Researcher: The target is a Vibrio type II toxin-antitoxin system YafO family toxin.

Target sequence: MESEVSSDIFIKRQQFDYKESHSLVFTLDAKLDDGEALTKVYTDFIDYKCSSSDEDMPAPSEDIQKDYEPQNSFFGKDTANRFPKPKVANENIYHVHVFDGSRSWNIWEAKEQFYRVCDTLLFYSSFLKSNTRYFHILDFLYNPDGDNKSHQKMKDDIYMQALADRAELYRKSI

Starting minibinder: DEYYIRISREGDKHVLRVFRADGSEAAVITITPDDNGNFRAMVNDKPIEDVELSPIEAALVAILLRYVRRFL

Predicted starting complex, target first:
């Protein structure tokens, strides 16, 4: 009698826990050799994405980024790469700006996500397979000098194609 | 050494698993709600209050807590 009442209570609690969410997998590209600094950026990136709803993946819409701060304060504008077509778009290559101290923390944190820009970029790809969202962290370009060298890499078709090729290989291995 | 991390809900608990490249499990972290609405966290089947967490383990526990909020 008492155990049956307890089972009812647990069942009702499970029934009211009705939100569903994807499983998440995060993989660091084998070419990245960073040691401790990339380890922190990697765990911060996981935290950042775990703080997003499924609808805001791979990245929040521009409108959401203009209106809100990310829950992980280290991250800024998070945007799909479009070029070179078609492969970079087809492999869902993205870059996100990462706080690097090129501007003061106070200036950075005062802005909504979309307006947090710098020349330190983390590149990733993402795809959904079954109920699991995969993130593949491809490269990290640390540039606190702010001289636009990292953004120039996004105009380098050889570089961007190589990211997309590595993303394709990973996706097909899943 | 190459690692990947899977974060998922398994029944009534939320789980973060760290896998080596060969697929073997390097670590497991779980968060389960108790009857009082609190969360209980385990690292490799030991309560976190009984374990001295490395900085990485502490970061992973925090990440899993973030993941739990996606279901609330």
């Amino acid at each position: 009698m008492e155990s049956e009442v307890s089972s009812d209570i647990f069942i009702k609690r499970q029934q009211f826990d009705y939100k569903e969410s994807h499983s998440l997998v995060f993989t660091l590209d084998a070419k990245l050799d960073d040691g401790e600094a990339l380890t922190k950026v990697y765990t911060d990136f996981i935290d950042y994405k775990c703080s997003s709803s499924d609808e805001d993946m791979p990245a929040p819409s521009e409108d959401i980024q203009k209106d809100y701060e990310p829950q992980n304060s280290f991250f800024g504008k998070d945007t799909a790469n479009r070029f070179p077509k078609p492969k970079v778009a087809n492999e869902n290559i993205y870059h996100v700006h990462v706080f690097d101290g090129s501007r003061s923390w106070n200036i950075w944190e005062a802005k909504e996500q979309f307006y947090r820009v710098c020349d330190t970029l983390l590149f990733y790809s993402s795809f959904l397979k079954s109920n699991t969202r995969y993130f593949h962290i491809l490269d990290f370009l640390y540039n606190p000098d702010g001289d636009n060298k990292s953004h120039q890499k996004m105009k380098d078709d050889i570089y961007m194609q190589a990211l997309a090729d590595r993303a394709e290989l990973y996706r097909k291995s899943i | 050494d190459e690692y990947y991390i899977r974060i998922s809900r398994e029944g009534d608990k939320h789980v973060l698993r760290v896998f080596r490249a060969d697929g073997s499990e390097a670590a497991v972290i779980t968060i389960t709600p108790d009857d009082n609405g609190n969360f209980r966290a385990m690292v490799n089947d030991k309560p976190i209050e009984d374990v001295e967490l490395s900085p990485i383990e502490a970061a992973l526990v925090a990440i899993l807590l973030r993941y739990v909020r996606r279901f609330l």

Modeller: Every structure and binding outcome here is a prediction from a modelled interface, not a measurement.

Researcher: Binder Tyr3, in the first strand, grazes target Leu28 and Tyr42. Does Y3R raise binding?

Modeller: It does in the prediction, and this mutant becomes the template. Arg3 packs against target Leu28, pairs backbones with it, and hydrogen-bonds to the Asp29 and Leu32 backbones, probably anchoring the strand's end.

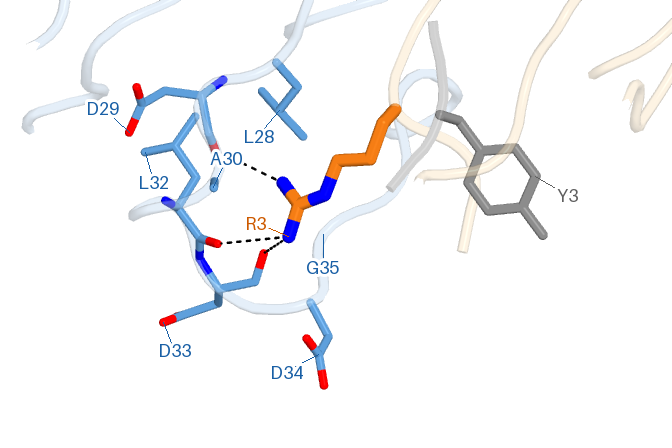
Y3R, with the old side chain gray, the new one orange, and target residues including Leu28, Asp29 and Leu32 blue. Throughout, dashed lines are the polar contacts of just the one model drawn; the discussion ignores those that don't recur across predictions.

Researcher: Binder Tyr67, in the helix, hydrogen-bonds to the backbone of target His22 and rests against Leu24. After Y67H, does the binder attach better?

Modeller: No, it is predicted to attach far less well. The binder shifts, and His67 engages target Cys50 instead. The shorter ring probably cannot reach tyrosine's partners.

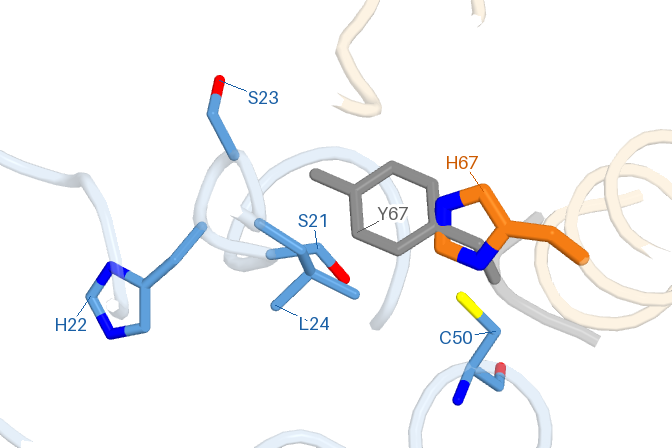
Y67H beside target His22, Leu24 and Cys50.

Researcher: The binder's helical Arg66 salt-bridges target Asp47, hydrogen-bonds to Gln71 and lies along Cys50 and Ser51. Does R66V bind more tightly than the template?

Modeller: No, far less tightly in the model, with no reliable placement. Valine lacks the reach and charge those polar contacts likely need.

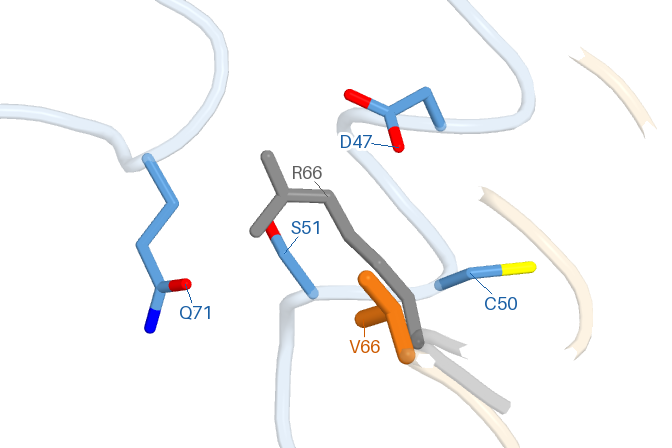
R66V overlaid on the template's pose, with target Asp47, Cys50, Ser51 and Gln71.

Researcher: Binder Ser8 brushes target Ser23, while Tyr67 meets target His22 and Leu24. Does S8T/Y67H raise binding?

Modeller: It doesn't; predicted binding falls sharply. Thr8 still only brushes its neighbour, and His67 again turns to target Cys50 as the binder shifts. Y67H alone seems enough to explain this.

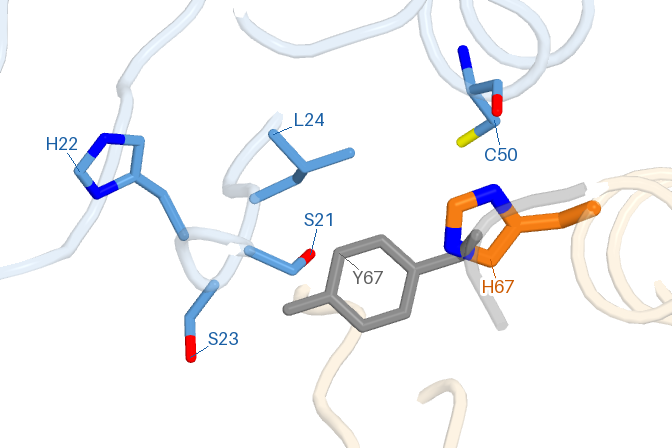
Y67H from the double mutant, near target His22, Leu24 and Cys50.

Researcher: Binder Arg3 holds target Leu28, Asp29 and Leu32, and binder Arg69 salt-bridges target Asp8. Is attachment better after R3L/R69P?

Modeller: No, it is predicted to be far worse, and no dependable bound arrangement emerges. Leucine cannot form side-chain hydrogen bonds and proline may disrupt the helix; either could be responsible.

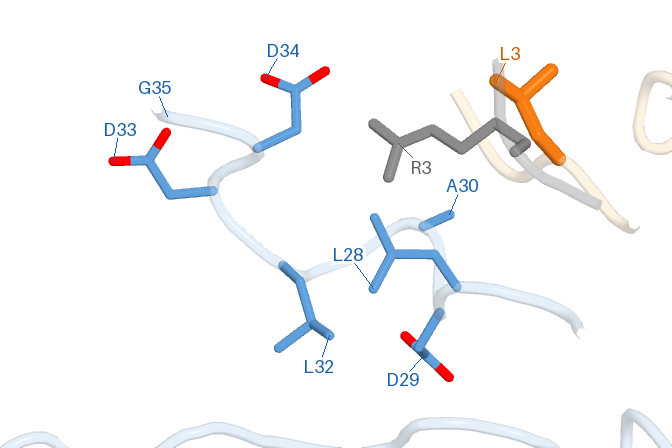
R3L with target Leu28, Asp29 and Leu32.

Researcher: Binder Phe71, ending the helix, leans on target Ser21. Does F71Y bind more tightly?

Modeller: No, about as tightly in the prediction, so the template stands. Tyr71 adds contact with target Lys19, perhaps offset by binder Arg70 losing its hydrogen bond to target Ser21.

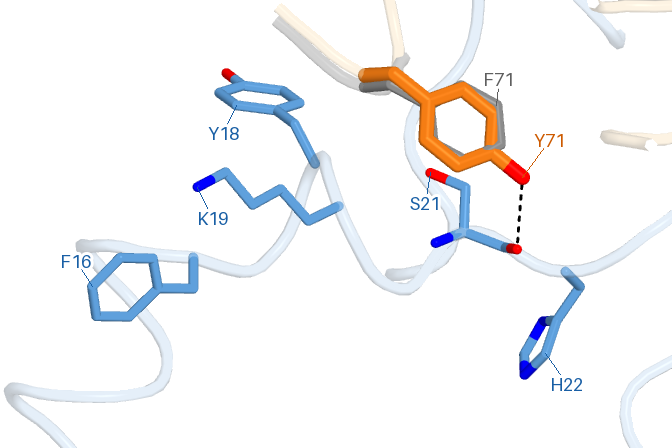
F71Y near target Lys19 and Ser21.

Researcher: The binder's loop residue Glu2 contacts target Leu38, and its helical Leu60 has no regular partner. Does E2V/L60Y raise binding?

Modeller: It does in the model, and both join Y3R in the template. Val2 skims target Leu28 and Tyr42, and Tyr60 skims target Thr43. Binder Ile5 gains packing and a hydrogen bond with target Tyr42, while Arg3 trades some contacts for a salt bridge to target Asp29. The benefit may be indirect, and neither mutation can be credited alone.

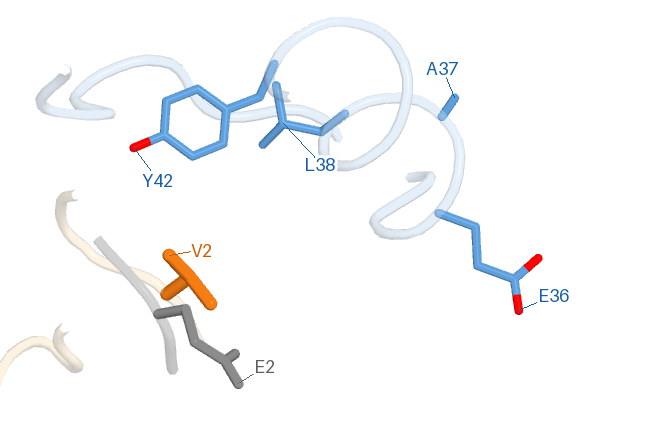
E2V with target Leu38 and Tyr42.

Researcher: Binder Ile5 pairs backbones with target Phe26 and nestles against Tyr42 and Ile46. Does the binder attach better after I5V?

Modeller: No, it is predicted to attach less well. Val5 keeps those contacts, but packing rearranges elsewhere, and binder Ile7 leaves target Phe26. Isoleucine's extra carbon may help seat the strand.

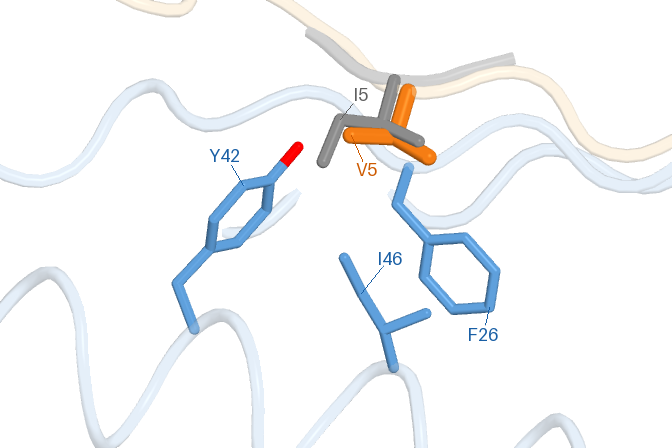
I5V against target Phe26, Tyr42 and Ile46.

Researcher: I5V/N36R also changes binder Asn36, a loop residue without lasting target contact. Does it bind more tightly than the template?

Modeller: No, less tightly in the model. Arg36 finds no partner and the same contacts disappear as with I5V alone, pointing to valine.

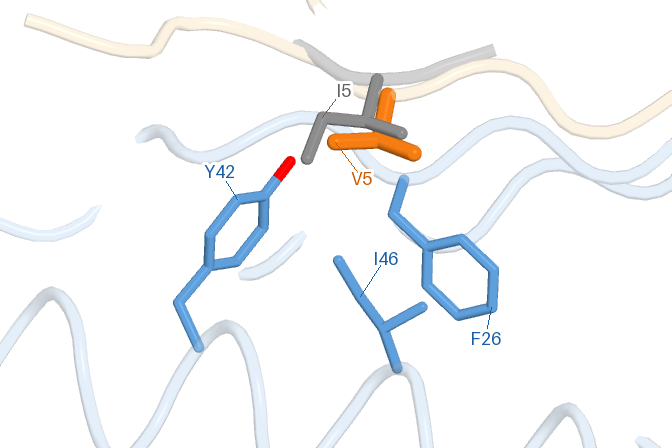
I5V from the double mutant, with target Phe26, Tyr42 and Ile46.

Researcher: Binder Asp35, in that loop, also lacks a target partner. Does D35E raise binding?

Modeller: It doesn't; predicted binding is flat, presumably because Glu35 stays clear of the target too.

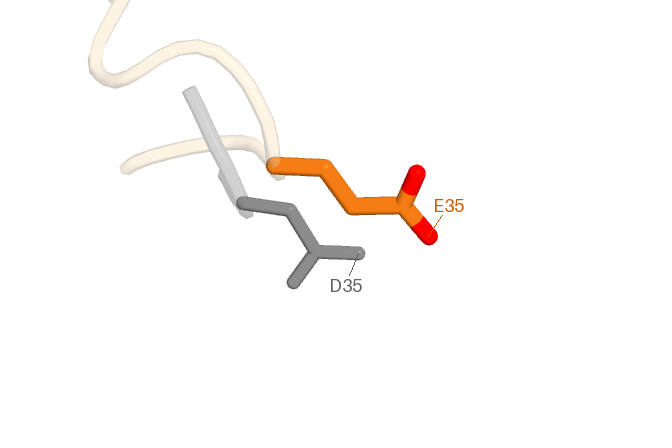
D35E, with no target residue close enough to draw.

Researcher: Binder Tyr4 rests on target Thr27, and Ile5 on target Tyr42 and Ile46. Is attachment better after Y4K/I5V?

Modeller: No, it is modelled about as before, and neither is kept. Lys4 lies against target Val25, while Val5 retains isoleucine's partners. Since I5V alone hurts, Lys4 may compensate, though the contacts don't show how.

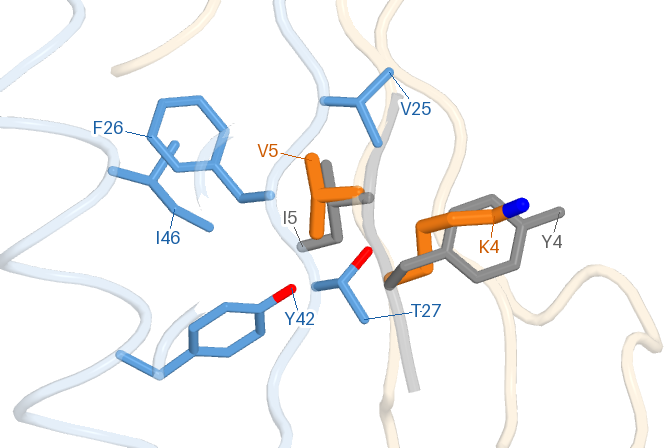
Y4K/I5V with target Val25, Thr27, Tyr42 and Ile46.

Researcher: The binder's strand residue Ser8 only grazes target Ser23. Does S8T alone bind more tightly?

Modeller: No, about as tightly in the prediction, so Ser8 stays. Thr8 hydrogen-bonds to target Ser23, perhaps merely replacing a bond to water.

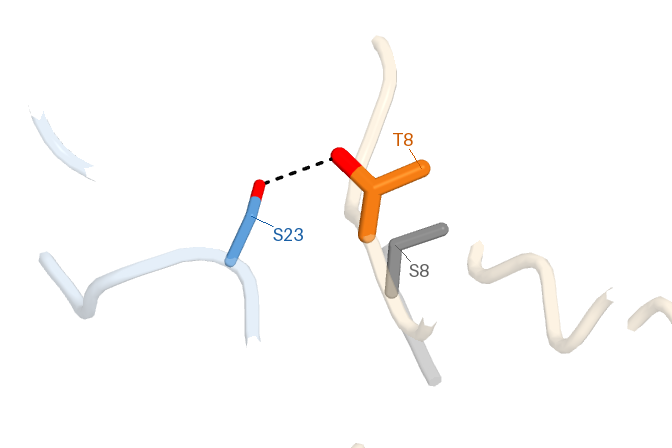
S8T beside target Ser23.

Researcher: The binder's helical Arg70 salt-bridges target Asp54 and hydrogen-bonds to Ser21 and the Ser52 backbone. Its terminal Leu72 touches target Phe16 and bonds through its backbone to Lys19. Does R70K/L72E attach better?

Modeller: No, less well in the model. Lys70 keeps only the bond to target Ser52, and Glu72 disengages. Losing arginine's branched head, leucine's nonpolar surface or both could explain it.

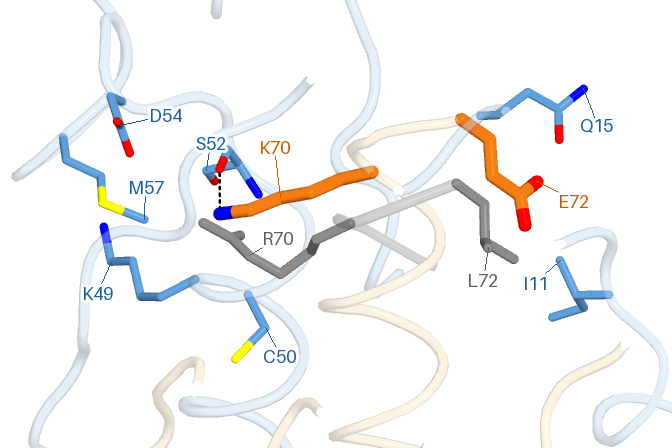
R70K/L72E with target Ile11, Gln15, Ser52 and Asp54.

Researcher: Y67F/L72N alters the binder residues facing target His22 and Leu24, and Phe16 and Lys19, respectively. Does it bind more tightly?

Modeller: No, it is predicted to bind less tightly. Phe67 packs against target Leu24 and Cys50 but has no hydroxyl for His22, and Asn72 holds nothing steadily. Either loss may matter.

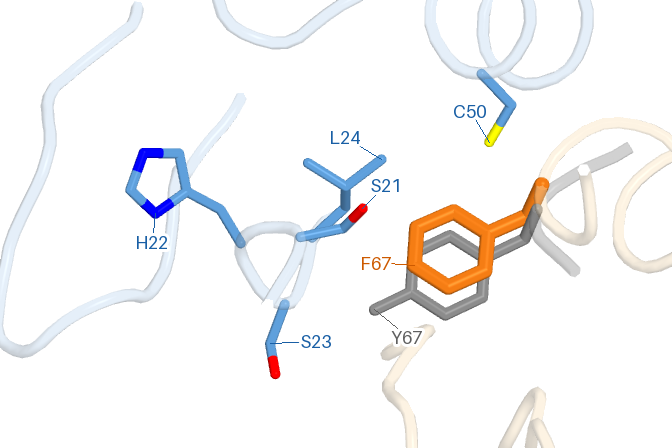
Y67F near target His22, Leu24 and Cys50.

Researcher: Binder Arg3 now hydrogen-bonds to target Leu28 and salt-bridges Asp29. Does R3W raise binding?

Modeller: It doesn't; it lowers predicted binding. Trp3 preserves only the backbone pairing with target Leu28, suggesting that this loop favors arginine's polar head over aromatic bulk.

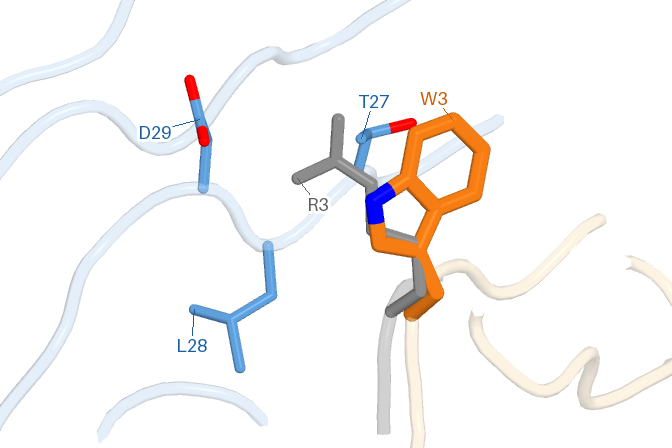
R3W beside target Thr27, Leu28 and Asp29.

Researcher: Binder Arg66 engages target Asp47 and Gln71, and Tyr67 engages target His22 and Leu24. Is attachment better after R66Q/Y67E?

Modeller: No, it is computed to be far worse. Gln66 retains only packing with target Cys50 and Ser51, and Glu67 makes just glancing contacts. The added negative charge may also suit this acidic region poorly.

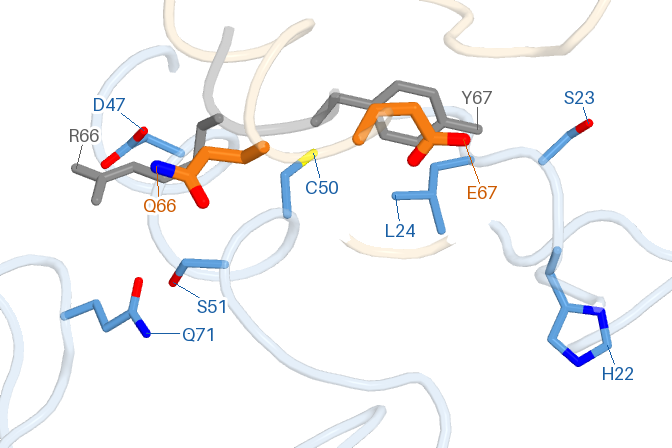
R66Q/Y67E with target His22, Leu24, Asp47 and Gln71.

Researcher: The binder's strand residue Arg6 lies on target Val25, while Arg70 links target Ser21, Ser52 and Asp54. Does R6I/R70Q bind more tightly?

Modeller: No, less tightly in the prediction. Ile6 still meets target Val25, but Gln70 moves to target Cys50 and Ser51. The lost salt bridge is a plausible cause, though this pair doesn't isolate it.

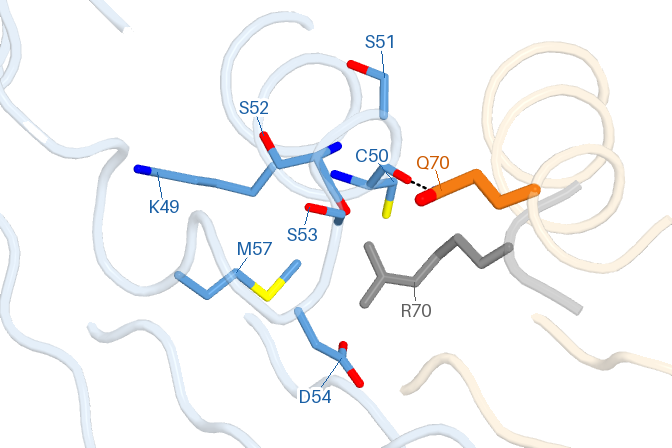
R70Q near target Cys50, Ser51 and Asp54.

Researcher: R70A alone trims the binder side chain linking target Ser21, Ser52 and Asp54. Does it raise binding?

Modeller: It doesn't; modelled binding falls. Ala70 scarcely reaches target Cys50, supporting a role for arginine's polar network.

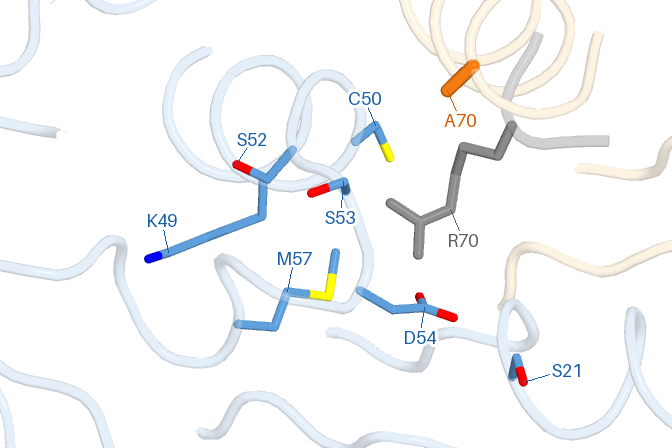
R70A with target Ser21, Cys50, Ser52 and Asp54.

Researcher: Which design is best overall?

Modeller: The template carrying E2V/Y3R/L60Y, predicted to bind far better than the start, with a confidently modelled interface.

Final sequence: DVRYIRISREGDKHVLRVFRADGSEAAVITITPDDNGNFRAMVNDKPIEDVELSPIEAAYVAILLRYVRRFL

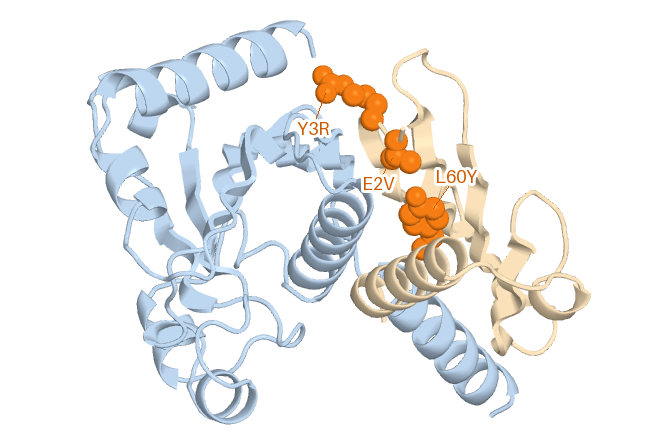
The final complex, with the target pale blue, the binder pale orange and the E2V/Y3R/L60Y side chains as orange spheres.

Researcher: What does this target want from a binder?

Modeller: The predictions favor a strand paired with the backbones of target Leu24, Phe26 and Leu28. It carries arginine at binder position 3 for target Asp29, and isoleucines at 5 and 7 for the nonpolar patch of target Phe26, Tyr42 and Ile46.

On the binder's helix, they favor long, positive Arg66 and Arg70 facing target Asp47 and Asp54, and Tyr67 offering its ring to target Leu24 and its hydroxyl to target His22. Binder Val2 and Tyr60 are supported only as a pair, and Leu72 only by double mutants.

They argue against replacing those arginines, shortening Tyr67, or trimming Ile5 on its own. Conservative changes at binder positions 8, 35 and 71 are tolerated but bring no predicted gain.